# Redesigning a minibinder against CzcR

The target is the transcriptional activator protein CzcR from Chloroflexota.

Target sequence, possibly a single domain: MATVLVVEDEPNVRKLVAVNLSSRGYAVLEAMNVPQALDCLRTTLPDLMILDIKLPEMTGWDLLTQLAADPNLTVEFPVLVMTASIMEAQIDHDQYPNVVDVLIKPFSATQLMSAIERALRPSAPDRSTWSEF

Starting minibinder: SLLAELRVVPIRRESEELVDVYGTWRTRAGEQYMLQLSVPADEALDKEAAARFARRAVENYLN

The predicted pose of the binder on its target:
Amino acid sequence: MATVLVVEDEPNVRKLVAVNLSSRGYAVLEAMNVPQALDCLRTTLPDLMILDIKLPEMTGWDLLTQLAADPNLTVEFPVLVMTASIMEAQIDHDQYPNVVDVLIKPFSATQLMSAIERALRPSAPDRSTWSEF
Amino acid sequence: SLLAELRVVPIRRESEELVDVYGTWRTRAGEQYMLQLSVPADEALDKEAAARFARRAVENYLN
């Protein structure tokens, strides 16, 4: 059973993601901000993190930077980013190597589940798909 | 059950494998949320089937 951490402060988006994951048998951890996400990660390493870039007081990029700097956390899981900003969809893979895809808001539930399925595949995804929005 | 109410909008999709199901749901505490759920096409052949799948999904999430 795969575990997915969802980091999103807006309750409708967070529940949308969590209900869809739960319907597929995933275990779901929810966090509304960076401190909550860090608390989850200290307890459980997920198989995937779904991360909104816009969070209260900090960005999702700040979370990724903190994780990379923390010697007690091994960030080996893929990260799927959610953002309303097409500018932020341009990922520097050298800086954020675990980010495997970006979902541009608004997205459909089927778009979400397709991206999750791709992110959990064992083979490397084609990076050119990140720019197709 | 922590689920007080769930409503589904009529289904119109051309996806061969997955159908997006829309609606709303409400908890016993009074919190109301939008429903947007990716459902296998064979579970969403009509509104009643989609509502059954969605109810199970939301109840599973809440428990």
């Amino acid at each position: 059973m795969a575990t997915v951490l969802v980091v999103e402060d807006e309750p409708n988006v967070r529940k949308l993601v969590a209900v869809n994951l739960s319907s597929r048998g995933y275990a779901v951890l929810e966090a509304m901000n960076v401190p909550q996400a860090l608390d989850c990660l200290r307890t459980t390493l997920p198989d995937l993190m779904i991360l909104d870039i816009k969070l209260p007081e900090m960005t999702g990029w700040d979370l990724l930077t903190q994780l990379a700097a923390d010697p007690n956390l091994t960030v080996e899981f893929p990260v799927l980013v959610m953002t309303a900003s097409i500018m932020e969809a341009q990922i520097d893979h050298d800086q954020y190597p675990n980010v495997v895809d970006v979902l541009i808001k608004p997205f459909s539930a089927t778009q979400l589940m397709s991206a999750i399925e791709r992110a959990l595949r064992p083979s490397a995804p084609d990076r050119s798909t990140w720019s197709e929005f | 059950s922590l689920l007080a109410e769930l409503r589904v909008v009529p289904i119109r999709r051309e996806s061969e494998e997955l159908v997006d199901v829309y609606g709303t749901w409400r908890t016993r505490a009074g919190e109301q949320y939008m429903l947007q759920l990716s459902v296998p096409a064979d579970e969403a052949l009509d509104k009643e089937a989609a509502a059954r799948f969605a109810r199970r999904a939301v109840e599973n999430y809440l428990n």

None of these binders has been made or tested, so every structure and binding outcome is a computed prediction.

## p.Met34Phe/p.Asn60Arg

Predicted binding after p.Met34Phe/p.Asn60Arg is about the same. Phe34 meets the target's Asn12 as methionine does, through packing and a backbone hydrogen bond. Arg60 keeps a hydrogen bond to the backbone of target Ser22 but trades the side-chain bond for packing. Binder Gln36 gains contacts with target Ser108 and Ala109, to no evident benefit. The starting sequence remains the working design.

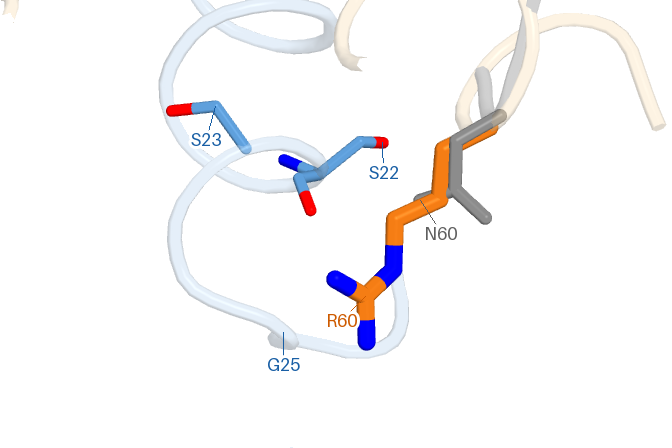
The p.Asn60Arg change, with the old side chain in gray, the new one in orange, and target Ser22, Ser23 and Gly25 in blue. Here and below, any dashes link polar atoms that lie close in one sampled model; a bond that most other predictions lack is treated as absent in the text.

## p.Val19Thr/p.Trp25Arg

This pair greatly weakens predicted affinity and is dropped. In the working design, Val19 grazes target Thr110 and Trp25 rests against target Lys15. The mutant cannot be placed reliably, so its contacts are unknown. One plausible problem is that arginine puts a positive charge beside the lysine where a broad aromatic ring used to be.

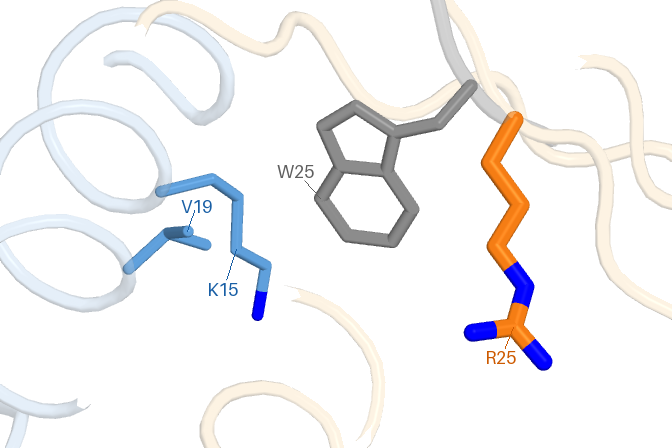
The p.Trp25Arg change, overlaid on the earlier design's pose, near target Lys15 and Val19.

## p.Met34Pro/p.Gln36Met

Compared with the working design, this mutant is predicted to bind better. Both changes sit in the binder's fourth strand. Pro34, which has no amide hydrogen, loses the backbone hydrogen bond to target Asn12 but still touches it. Met36 gives up glutamine's bond to the backbone of target Phe107, keeps its own backbone bond to Asn20, and extends its packing from Leu16 to Phe107, Ser108 and Ala109.

A flexible, nonpolar side chain may suit that patch, though the proline could also contribute. Both changes are carried forward, even though binder Asn60 loses its bonds to target Ser22.

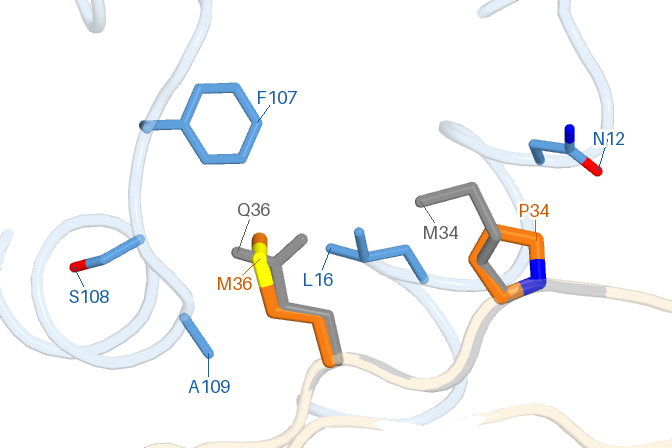
The p.Met34Pro/p.Gln36Met changes with target Asn12, Leu16, Phe107, Ser108 and Ala109.

## p.Leu37Phe/p.Tyr61Asn

The prediction for p.Leu37Phe/p.Tyr61Asn on this target is a large impairment. Before the changes, Leu37 lies against target Val19 and Asn20, while Tyr61, on the binder's helix, covers target Ala18 and Val19 and hydrogen-bonds to Lys15 and Glu30. No trustworthy pose emerges for the mutant. Asparagine is probably too short to replace tyrosine, and phenylalanine may fit poorly. Neither is kept.

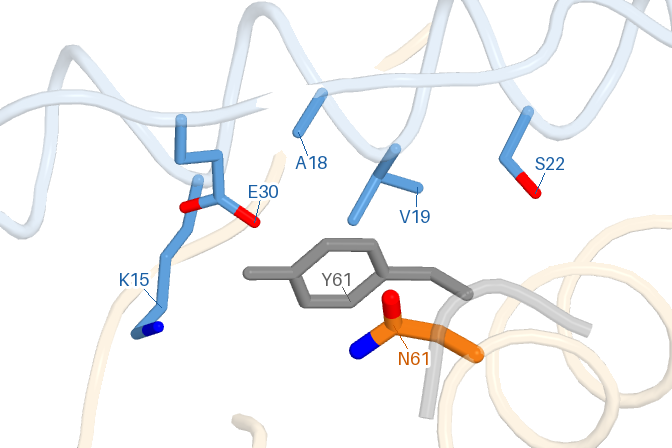
The p.Tyr61Asn change, superimposed on the earlier design's pose, with target Lys15, Ala18, Val19, Ser22 and Glu30.

## p.Tyr33His/p.Val58Ile

Introduced into this binder, these changes are a setback for predicted binding and are discarded. His33 leans on target Lys15 as tyrosine does, and position 58 only skims target Val19 either way. Elsewhere, binder Ser38 loses a hydrogen bond to target Arg24. The contacts at the changed positions do not explain the decline.

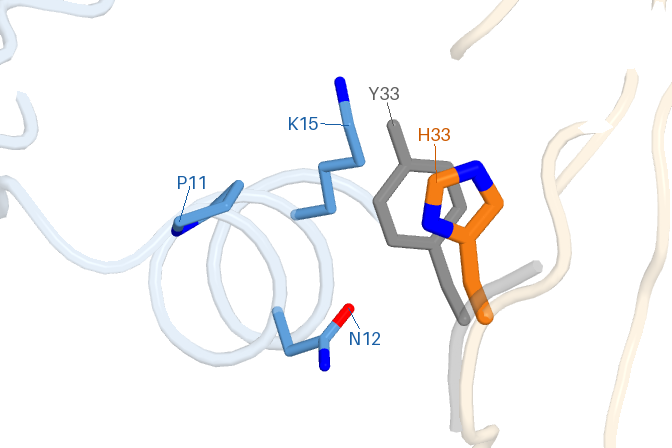
The p.Tyr33His change beside target Pro11, Asn12 and Lys15.

## p.Val9Asp/p.Ser38Leu

Modelled binding after p.Val9Asp/p.Ser38Leu is stronger, and this mutant becomes the working design. In the fourth strand, Leu38 gives up serine's hydrogen bonds to target Arg24 and Thr110, but keeps the backbone bond to Asn20 and the packing against Ala109, Thr110 and Met113. A side chain larger than serine may fill this spot better. Position 9, in the first strand, has no lasting target contact before or after, though an indirect contribution remains possible.

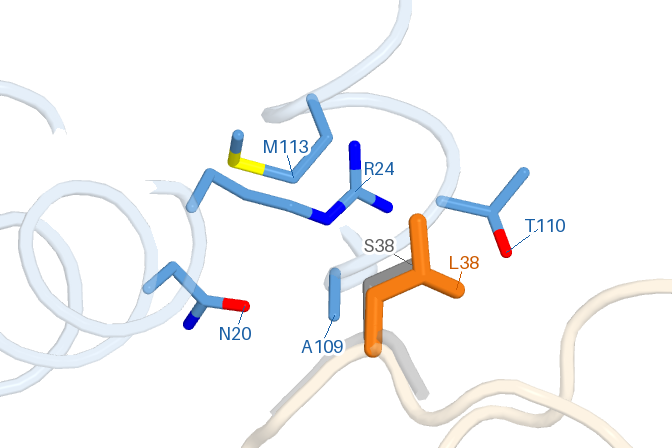
The p.Ser38Leu change among target Asn20, Arg24, Ala109, Thr110 and Met113.

## p.Leu2Arg/p.Thr24Ser

This pair leaves predicted affinity roughly as it is. Binder position 2 is in a loop and position 24 in the third strand, and neither engages the target consistently with its old or new side chain. The working design stays unchanged.

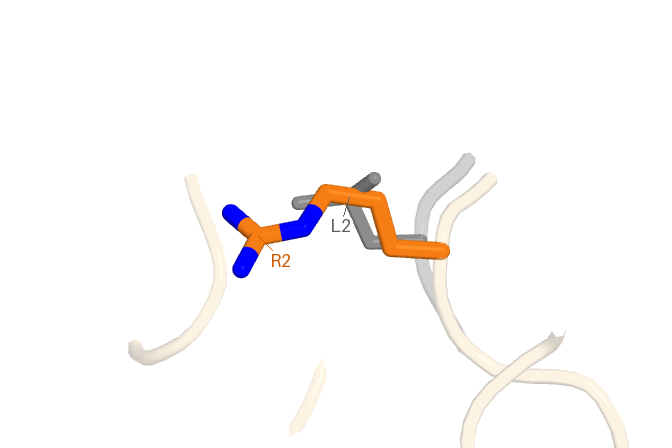
The p.Leu2Arg change, with no target residue near enough to draw.

## p.Tyr33Leu/p.Pro34Gly

Set against the working design, this mutant is predicted to bind far worse and is dropped. Leu33 still touches target Asn12 and Lys15, but without an aromatic face. Gly34 regains the backbone bond to target Asn12 while losing proline's packing, and binder Asn60 loses the bond to target Ser22 that it had recovered. The missing ring, a floppier strand, or both could be responsible.

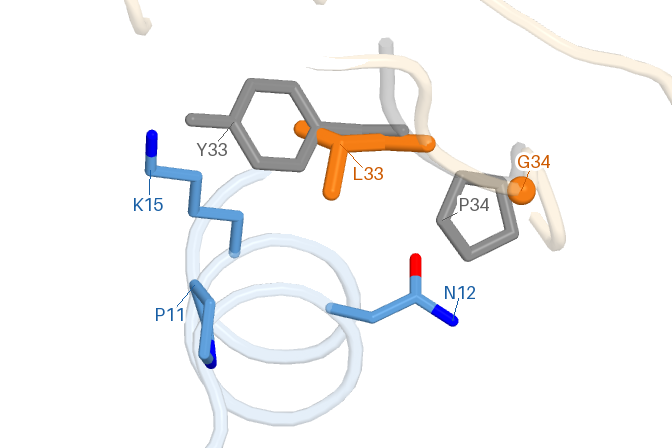
The p.Tyr33Leu/p.Pro34Gly changes next to target Pro11, Asn12 and Lys15.

## p.Met36Ile/p.Leu37Tyr

On this target, p.Met36Ile/p.Leu37Tyr is a predicted impairment. The shorter, branched Ile36 retains most of methionine's contacts but no longer reaches target Phe107. Tyr37 keeps leucine's partners, adds packing against target Ser23 and Arg24, and hydrogen-bonds to Ser23. Those additions may not make up for losing Phe107, or the ring may itself be an awkward fit. Met36 and Leu37 stay.

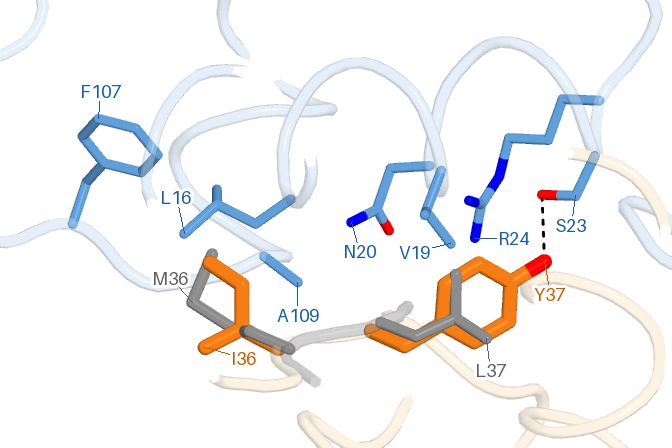
The p.Met36Ile/p.Leu37Tyr changes with target Leu16, Val19, Asn20, Ser23, Arg24, Phe107 and Ala109.

## p.Pro10Glu/p.Leu18Glu

In this binder, p.Pro10Glu/p.Leu18Glu is an improvement for computed binding. Leu18, in the second strand, only brushes target Arg24, whereas Glu18 forms a salt bridge with it. That charge pairing is the most visible explanation. Position 10 stays out of steady contact, although removing a proline could help the first strand. Both glutamates join the working design.

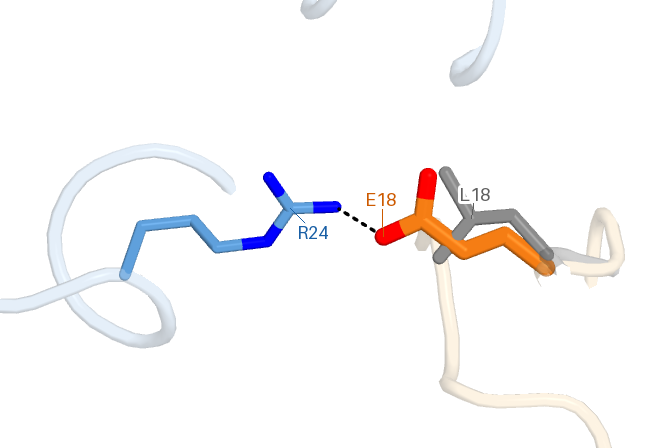
The p.Leu18Glu change beside target Arg24.

## p.Leu37Ile/p.Tyr61Arg

Binding after these changes is expected to be much weaker, so neither is kept. Ile37 holds on to target Asn20 but loses Val19. Arg61 forms a salt bridge with target Glu30 and lies along Ala18, Val19, Ser22 and Val28, yet abandons Lys15. The new charge pair apparently cannot replace the combined fit of leucine and tyrosine.

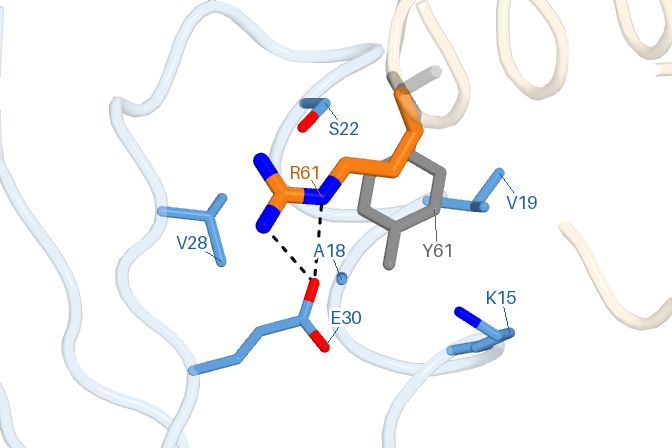
The p.Tyr61Arg change among target Lys15, Ala18, Val19, Ser22, Val28 and Glu30.

## p.Tyr33Phe/p.Leu38Asn

These changes leave modelled affinity about where it is and are not adopted. Phe33 preserves the contact with target Lys15, suggesting that tyrosine's hydroxyl is dispensable here. Asn38 still sits against target Ala109 and Met113 and adds hydrogen bonds to Arg24 and Thr110. Asparagine is close to leucine in size, so filling this spot may matter more than being nonpolar.

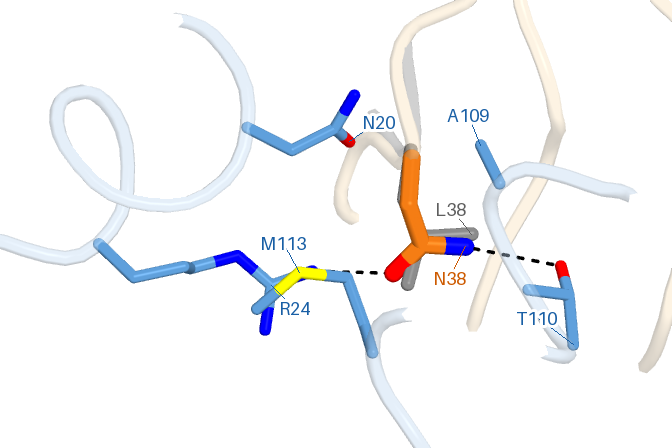
The p.Leu38Asn change with target Asn20, Arg24, Ala109, Thr110 and Met113.

## p.Tyr22Pro/p.Leu37Ala

Next to the working design, this mutant has worse predicted binding and is set aside. Ala37 loses leucine's packing against target Val19 and Asn20, leaving only glancing contact with Asn20 and Ala109. Pro22 loses tyrosine's faint touch on target Ser108 and may disturb the binder's second strand. Either change could account for the loss.

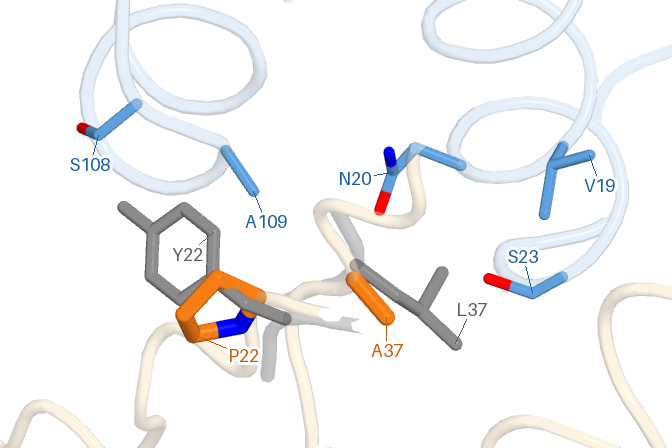
The p.Tyr22Pro/p.Leu37Ala changes near target Val19, Asn20, Ser23, Ser108 and Ala109.

## p.Trp25Asp/p.Tyr61Asn

The expected effect of p.Trp25Asp/p.Tyr61Asn is a severe impairment. Asp25 makes a salt bridge with target Lys15, but Asn61 leaves tyrosine's site for target Ser22, Gly25 and Tyr26. The binder appears to shift: its Leu2 now meets target Lys15, Ala18 and Val19, and its Leu37 slips off Asn20. The aromatic rings may help hold the original pose, and the working design keeps them.

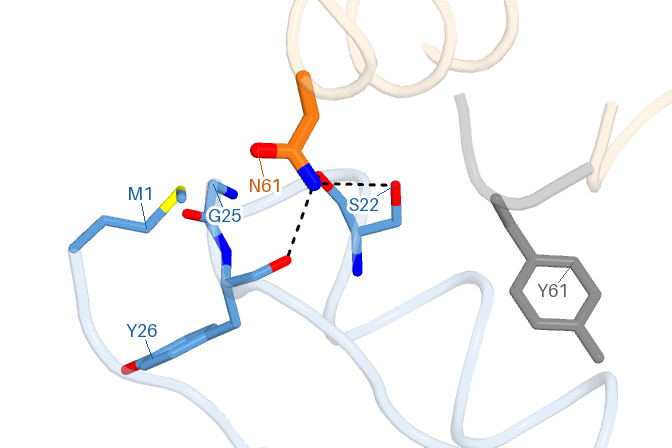
The p.Tyr61Asn change, with the old binder overlaid on the new pose, near target Met1, Ser22, Gly25 and Tyr26.

## p.Tyr33Gln/p.Met36Tyr

Introduced together, these changes are a setback for modelled binding and are not kept. Gln33 adds a hydrogen bond to target Lys15, while binder Tyr61 loses its own bond to that lysine. Tyr36 bonds to the backbone of target Phe107 and Ser108 but lacks methionine's contact with Ala109. The new polar contacts seem a poor trade for the original packing.

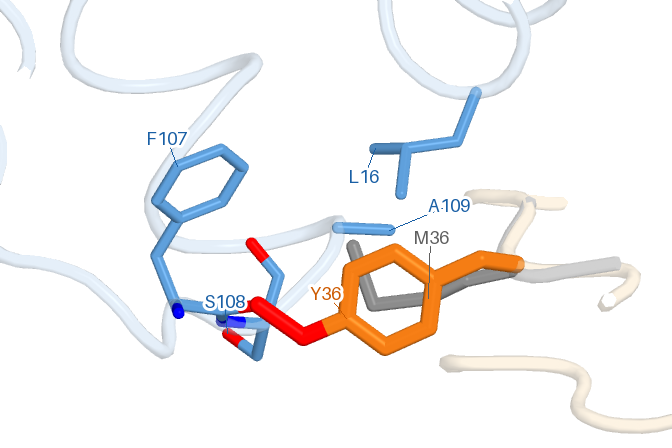
The p.Met36Tyr change with target Leu16, Phe107, Ser108 and Ala109.

## p.Asp20Gln/p.Trp25Ile

Computed binding after p.Asp20Gln/p.Trp25Ile is far weaker, and the pair is discarded. In the second strand, Gln20 bonds to the backbone of target Ala109 and Thr110 but loses aspartate's bond to the Thr110 side chain. Ile25 makes no lasting contact, and binder Tyr61 again loses its hydrogen bond to target Lys15. A looser hold on that lysine is a plausible cause, though Gln20 may share the blame.

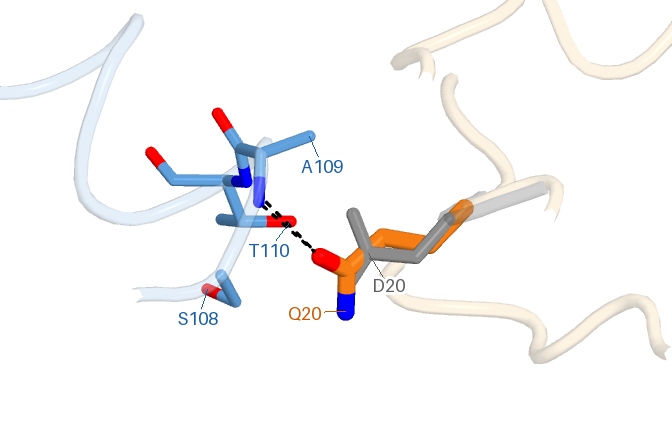
The p.Asp20Gln change beside target Ser108, Ala109 and Thr110.

## p.Glu14Leu/p.Asp20Glu

This pair leaves expected affinity essentially unchanged, so the working design stands. Loop position 14 only grazes target Thr110 with either side chain. Glu20 preserves aspartate's hydrogen bonds to target Thr110 and also reaches Ser108 and Ala109. The longer acid appears to be tolerated without offering an advantage.

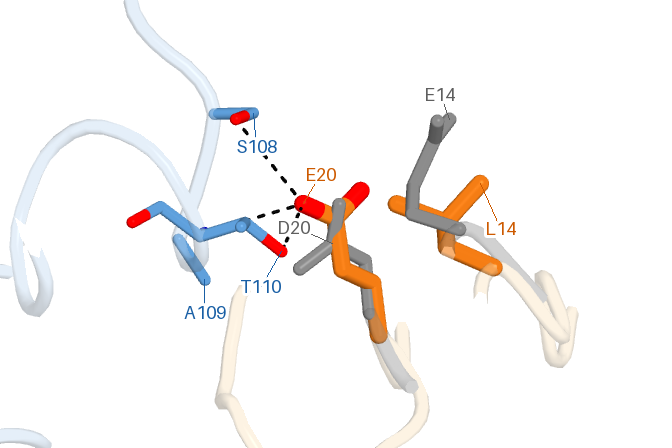
The p.Glu14Leu/p.Asp20Glu changes near target Ser108, Ala109 and Thr110.

## p.Leu38Glu/p.Tyr61Met

Weighed against the working design, this mutant is predicted to bind worse and is dropped. Glu38 keeps leucine's packing and gains a salt bridge with target Arg24 and a hydrogen bond to Thr110, but it also approaches the like-charged Glu117. Met61 covers target Ala18, Val19 and Ser22 while losing Lys15 and Glu30. Charge repulsion and the missing tyrosine contacts are both plausible costs.

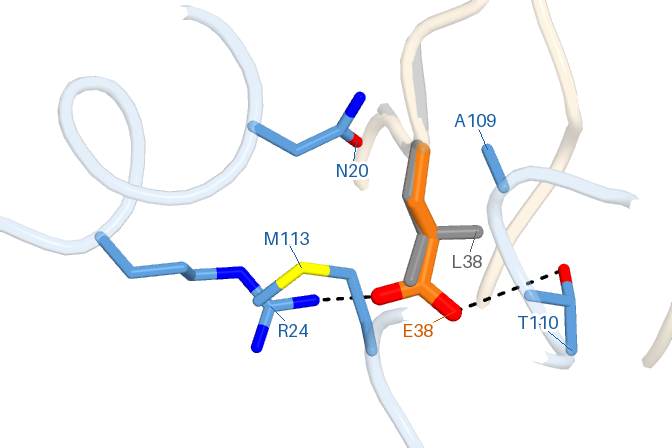
The p.Leu38Glu change among target Asn20, Arg24, Ala109, Thr110 and Met113.

## The final design

The best design overall carries p.Val9Asp/p.Pro10Glu/p.Leu18Glu/p.Met34Pro/p.Gln36Met/p.Ser38Leu. It is predicted to bind far better than the starting design, and its interface is modelled with confidence.

Final sequence: SLLAELRVDEIRRESEEEVDVYGTWRTRAGEQYPLMLLVPADEALDKEAAARFARRAVENYLN

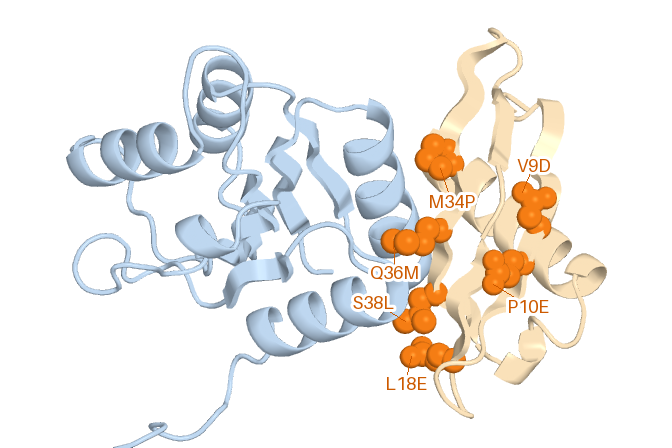
The whole final complex, with the target in pale blue, the binder in pale orange, and side chains that differ from the start as orange spheres.

## What CzcR wants from a binder

Every mutant pairs two changes, so preferences at single positions are inferences. Along the binder's fourth strand, the predictions favor Pro34 against target Asn12, a flexible, nonpolar Met36 spanning target Leu16 and Phe107 to Ala109, and Leu37 over target Val19 and Asn20. Position 38 suits a medium-sized, uncharged residue such as leucine or asparagine. The backbone at positions 36 and 38 hydrogen-bonds to target Asn20.

Around target Lys15, the predictions favor aromatic rings on the binder: Trp25, tyrosine or phenylalanine at 33, and Tyr61, which also reaches target Ala18, Val19 and Glu30. Acids suit the second strand, with Glu18 facing target Arg24 and aspartate or glutamate at 20 bonding to target Thr110.

The predictions argue against replacing binder Trp25, Leu37 or Tyr61, since every mutant that does so fares worse. Glycine at 34, isoleucine or tyrosine at 36, and an acid at 38 near target Glu117 also look risky. Extra hydrogen bonds or salt bridges do not rescue predicted binding in the mutants that give up an aromatic ring beside target Lys15.